Designing a nanobody against a bacterial STAS/SEC14 domain protein

The target is a bacterial STAS/SEC14 domain-containing protein: MTIHKLSFGEITILKPNLAEVIIGSHIEMDLQMVSEYHEFLLTHLDHPFNLLINKIHQYSYTFEAQQHLGTLPQINSMAVVAYNSVTENSTNSLIAIPRAMPWNIQLFKERKTALDWLESIAL

The starting nanobody, numbered sequentially rather than by an antibody scheme, is: QVQLQESGGGLVQAGGSLRLSCTYSGQISRIYGMGWFRQAPGKERETVATIGRLYGITQYADAVKGRFTISRDNAKDTVYLEMNSLKPEDTAVYYCASMEFRGSRIEYTNWGQGTQVTVSS

Every structure and binding outcome described here comes from computational prediction, not measurement.

The first design makes two substitutions in the nanobody, S29->P in CDR1 and E100->R in CDR3, and the predicted result is a gain in binding. Neither position holds a steady contact before or after, so the contacts offer no direct explanation, though the binder's F101 now also meets target E36. Proline may stiffen its loop, and arginine may suit an acidic patch better than glutamate does. This design becomes the parent, the best so far and the base for the next substitutions.

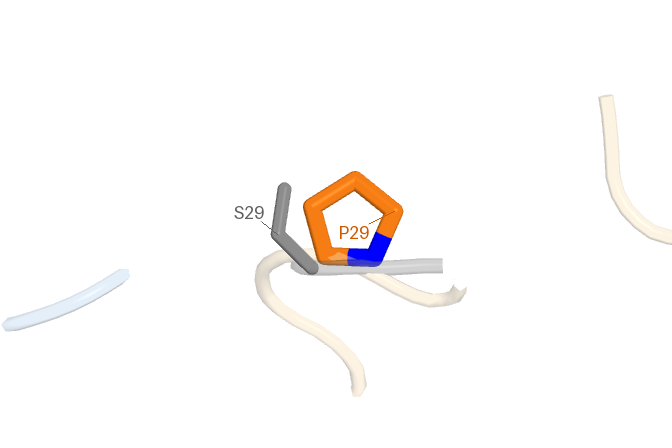
S29->P has no target residue near enough to draw; in the close-ups, old side chains are gray, new ones orange and target residues blue. Throughout, dashed lines are the polar contacts of just the one model drawn; the text goes by what most predictions agree on, which may be fewer bonds.

With R30->I in CDR1 and I57->L in CDR2, predicted binding stays about level. R30 only grazes target L42, T43 and H47, while isoleucine settles against T43. At position 57, leucine lies against target L31 and Q32 just as isoleucine does, as one might expect of two hydrophobic side chains of equal size. The parent is kept.

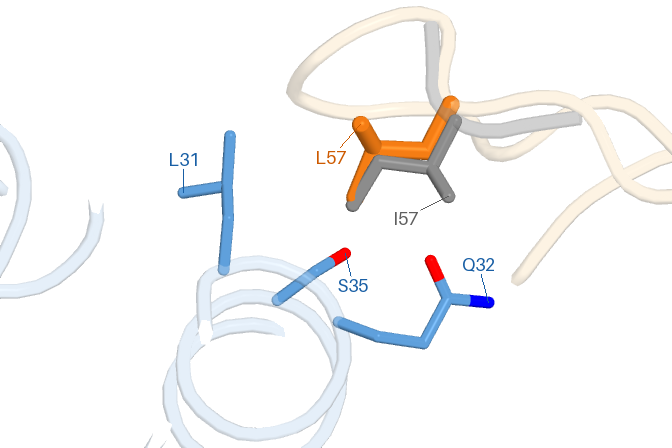
I57->L beside target L31, Q32 and S35.

After Y55->A in CDR2 and G103->I in CDR3, modelled binding moves sharply downward. In the parent, Y55 rests against target L31, S35 and H68 and hydrogen bonds to H38, while the backbone of G103 hydrogen bonds to target H44. The variant cannot be placed reliably on the target. Alanine removes both ring and hydroxyl, and isoleucine adds a branched side chain where there was none, so either could be responsible. Both are dropped.

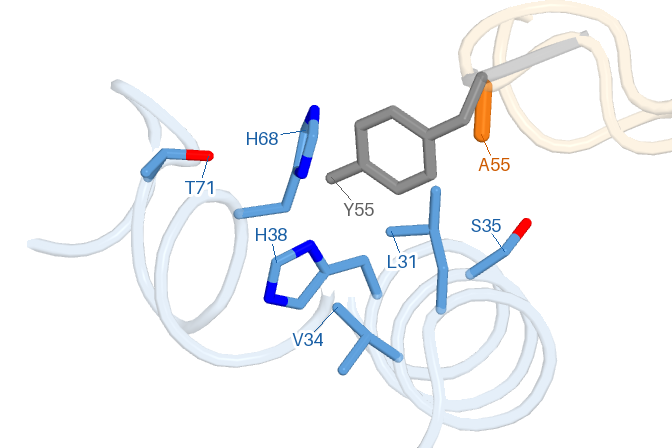
Y55->A laid onto the parent's pose, with target L31, S35, H38 and H68.

Modelling suggests that with G52->I and R53->K, both in CDR2, the binder gains a great deal of affinity. G52 has no steady contact, whereas isoleucine reaches target Q32. R53 forms a salt bridge with target E39, which lysine gives up without finding another partner. Elsewhere, the binder's R30 now lies against E39, its Y32 hydrogen bonds to target S35, and its L54 also meets S35. A closer fit along this target helix plausibly outweighs the lost salt bridge, though the credit cannot be divided between the substitutions. This is the new parent.

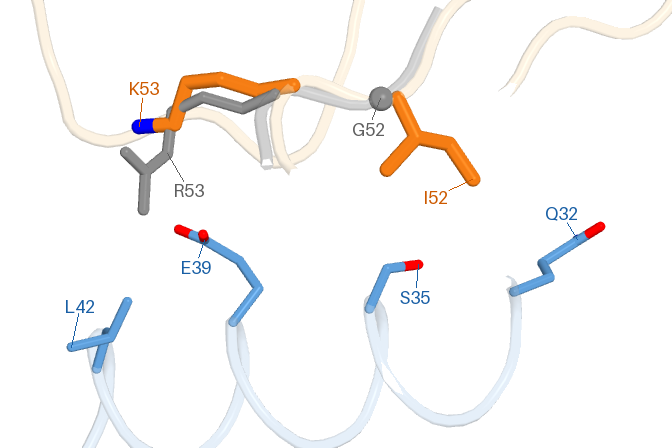
G52->I and R53->K with target Q32, S35, E39 and L42.

Next come Y32->R in CDR1 and Y55->E in CDR2, and predicted binding worsens greatly. The nanobody takes up a different pose. Arginine keeps Y32's hydrogen bond to target S35 and forms a salt bridge with E39, but the ring's packing against E36 and E39 is gone. Glutamate still hydrogen bonds to target H38 and touches T71, but loses Y55's contacts with L31, S35 and H68. Polar partners alone, it seems, do not replace two broad aromatic surfaces. The parent stands.

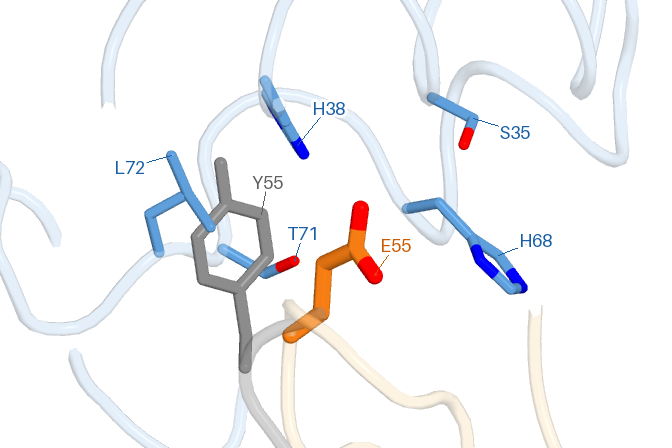
Y55->E, with the old binder laid onto the new pose, near target S35, H38, H68 and T71.

Placing Y32->W and I57->L in the parent shifts computed binding very unfavorably. No dependable pose emerges to show what becomes of Y32's contacts with target S35, E36 and E39, or I57's with L31 and Q32. Since I57->L appeared in a neutral design earlier, suspicion falls on tryptophan, which is bulkier than tyrosine and lacks its hydroxyl. That remains an inference, as the parent has since changed. Neither substitution is kept.

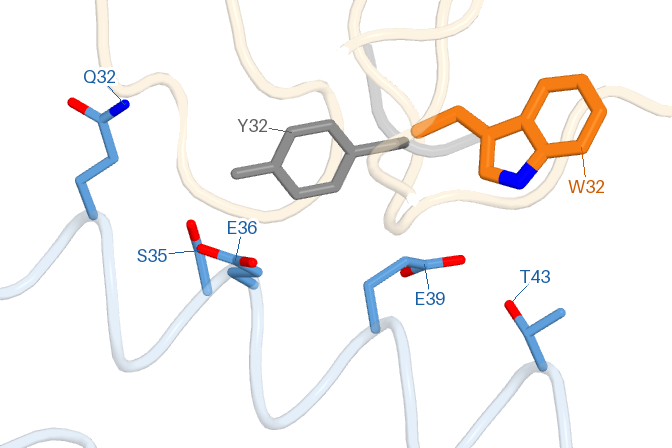
Y32->W laid onto the parent's pose, among target Q32, S35, E36, E39 and T43.

For Q59->S in CDR2 and I106->L in CDR3, the predicted outcome against the parent is a gain. Serine gives up the hydrogen bond that Q59 makes to target Q32, and leucine sits against target E36 as isoleucine does. The binder's Y32 adds packing against target S35. The contacts explain little here, though the shorter side chain at 59 or the different branching at 106 may let the loops settle better. Both substitutions are carried forward in the new parent.

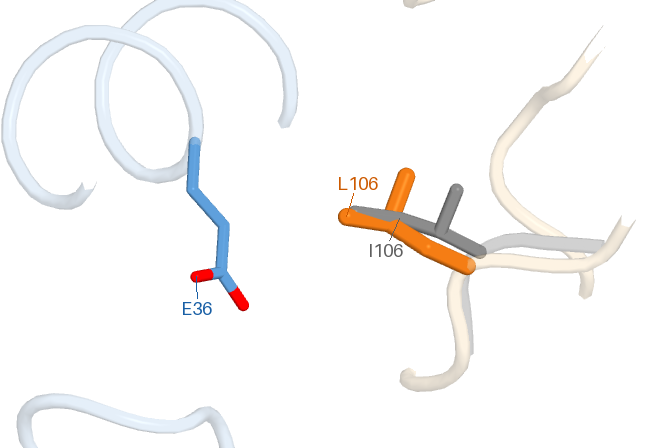
I106->L next to target E36.

With Y32->W and G103->I in place, expected binding falls steeply. The parent uses Y32 against target S35, E36 and E39, and the G103 backbone against H44, but the variant's position is too uncertain to assign contacts. Each substitution has now appeared in two large losses, never alone, and added bulk is a plausible problem at either site. The parent is unchanged.

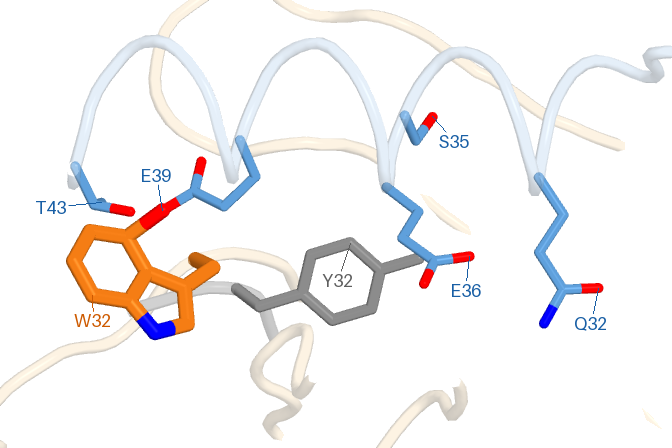
Y32->W with target Q32, S35, E36, E39 and T43.

After G103->N and S104->V, neighbors in CDR3, modelled binding moves downward. Asparagine preserves the backbone hydrogen bond to target H44, so that bond does not strictly require glycine. Valine still touches H4, on a target strand, but has no hydroxyl to keep serine's hydrogen bond to it. That lost bond is the visible explanation, although asparagine may have a cost of its own. The design is set aside.

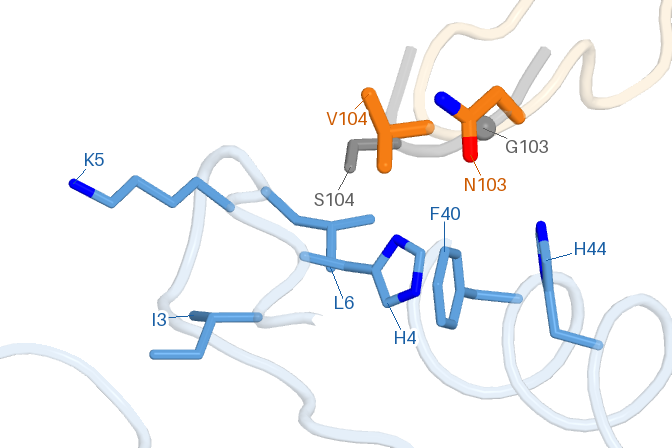
G103->N and S104->V near target H4, K5, L6, F40 and H44.

The model suggests that with Y32->H and I57->N, the binder loses much of its affinity. It finds no convincing way to sit on the target. Histidine is shorter than tyrosine and may fail to span target S35, E36 and E39, while asparagine puts a polar amide where I57 offers a hydrophobic surface to target L31 and Q32. Neither goes forward.

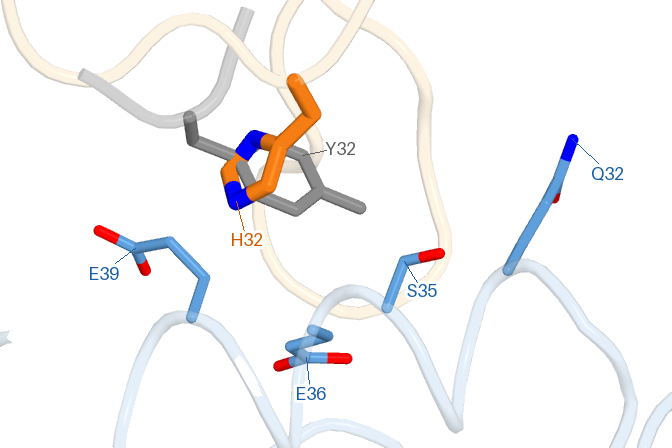
Y32->H beside target Q32, S35, E36 and E39.

The next substitutions are E107->R and Y108->A in CDR3, and predicted binding worsens severely. Neither original residue holds a steady contact with the target, yet the variant has no reliable pose, so contacts do not explain the result. Reversing a charge and removing a ring may disturb the loop that presents the binder's F101, G103 and S104. The parent stays.

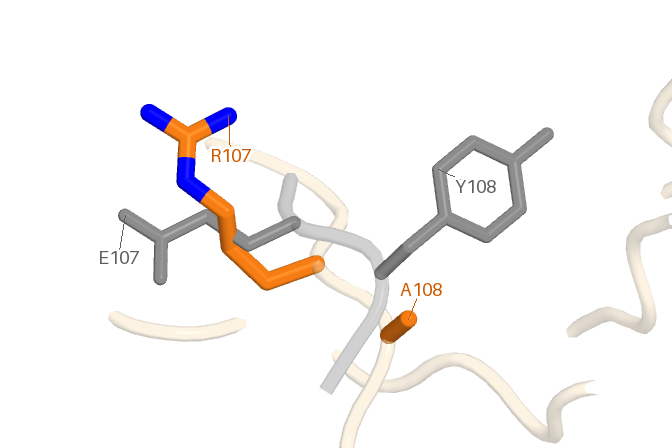
E107->R and Y108->A, with no target residue close enough to draw.

Introducing I31->H in CDR1 and G103->H in CDR3 shifts computed binding strongly for the worse. I31 only brushes target E39, G103 bonds through its backbone to target H44, and the variant cannot be positioned with confidence. I31 may help shape the loop between the binder's R30 and Y32, or a ring at 103 may crowd the target. Both substitutions are discarded.

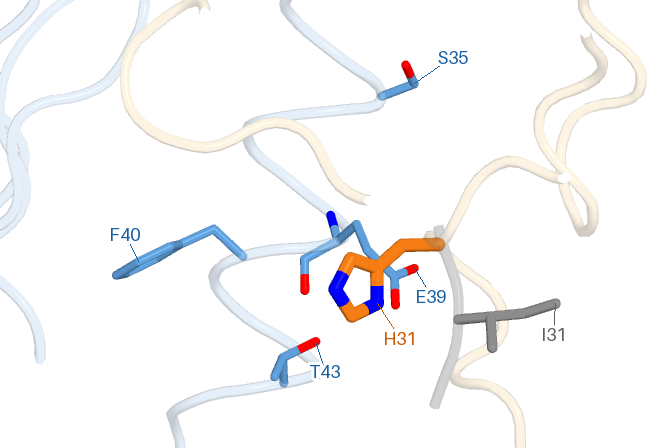
I31->H laid onto the parent's pose, with target S35, E39, F40 and T43.

For Y32->S and S104->D, the predicted outcome is a large loss relative to the parent. Serine at 32 hydrogen bonds to target E39 but gives up tyrosine's packing and its bond to S35. Aspartate at 104 leaves target H4 and touches S7 instead. The binder's R30 also stops packing against target E39 and L42, and its I52 loses Q32, which suggests a loosening well beyond the two altered sites. The parent is retained.

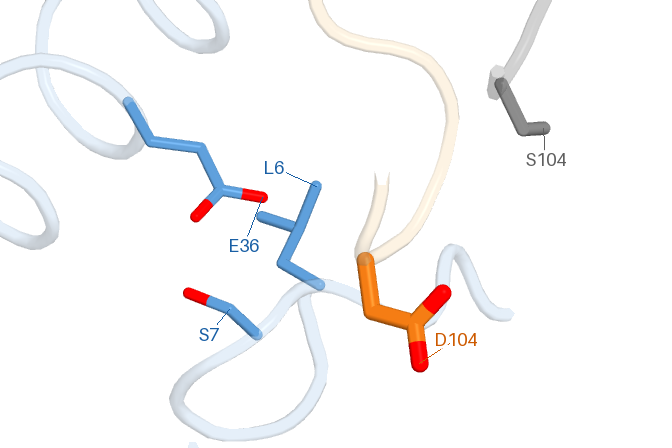
S104->D, with the old binder laid onto the new pose, near target L6, S7 and E36.

With L54->E and Y55->L in CDR2, expected binding falls a long way. In the parent, L54 lies against target S35, H38 and E39, so glutamate there would bring a negative charge close to another. Leucine at 55 stays hydrophobic but cannot make tyrosine's hydrogen bond to target H38. Both explanations are tentative, because the variant yields no trustworthy pose. The parent remains.

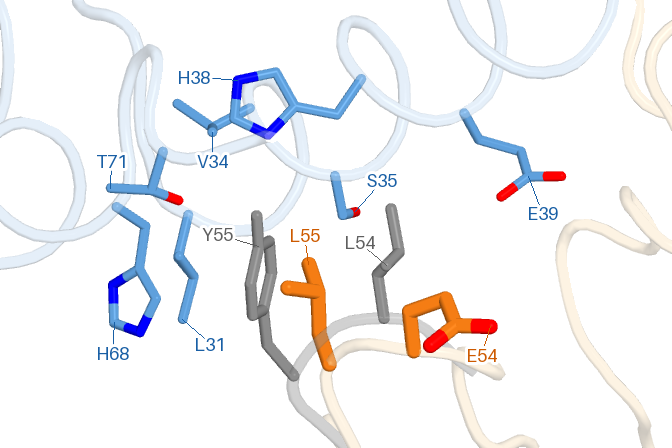
L54->E and Y55->L laid onto the parent's pose, with target L31, S35, H38, E39 and H68.

After R30->I and I52->T, modelled binding moves far downward. In this parent, R30 lies against target E39, L42 and T43 and forms a salt bridge with E39; isoleucine keeps only T43. Threonine merely skims target Q32 and S35, where I52 rests against Q32. The binder's Y32 also loses its hydrogen bond to S35, and L54 its contact there. R30->I was part of a neutral design when R30 hardly reached the target, so its cost may depend on the parent, though I52->T could also account for the loss. Neither is adopted.

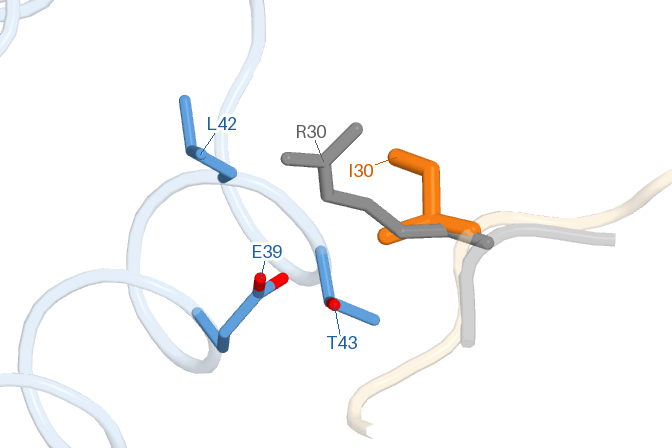
R30->I beside target E39, L42 and T43.

The best design overall carries S29->P, G52->I, R53->K, Q59->S, E100->R and I106->L. It has a confidently modelled interface and is predicted to bind far better than the starting nanobody.

Its sequence is: QVQLQESGGGLVQAGGSLRLSCTYSGQIPRIYGMGWFRQAPGKERETVATIIKLYGITSYADAVKGRFTISRDNAKDTVYLEMNSLKPEDTAVYYCASMRFRGSRLEYTNWGQGTQVTVSS

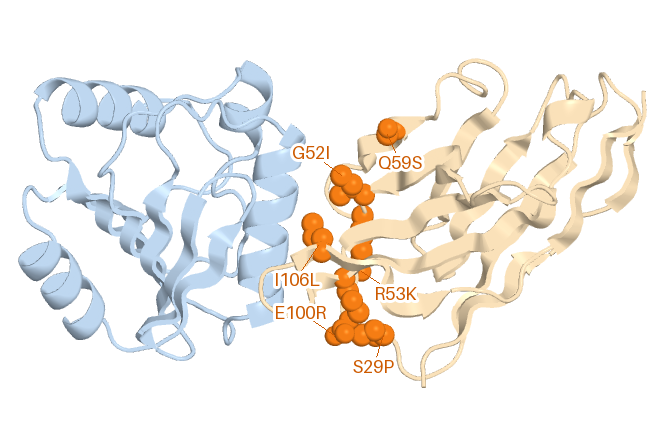
The final complex, with the target pale blue, the binder pale orange and the side chains that differ from the start as orange spheres.

The predictions favor a binder that covers the target helix from L31 to H44 with aromatic and aliphatic side chains, backed by well-placed polar bonds. That means tyrosine at binder position 32, against target S35, E36 and E39, and at 55, against L31, S35, H38 and H68, each supplying both a ring and a hydrogen bond. Around them, the favored design has aliphatic residues at 52, 54 and 57, and arginine at 30 to pair with target E39. In CDR3, F101 covers target L6, E36, E39, F40 and H44, though no substitution tests it, and L106 meets E36. Glycine at 103 and serine at 104 supply hydrogen bonds to target H44 and H4.

The predictions disfavor designs that replace either of those tyrosines, put polar side chains at 52, 54 or 57, add bulk at 103 or remove the hydroxyl at 104. They also suggest care with the binder's I31, E107 and Y108, despite their little or no contact with the target. Because every substitution comes paired with another, these are patterns across designs rather than verdicts on single residues. Taken together, they favor close packing along the helix over any one salt bridge or hydrogen bond.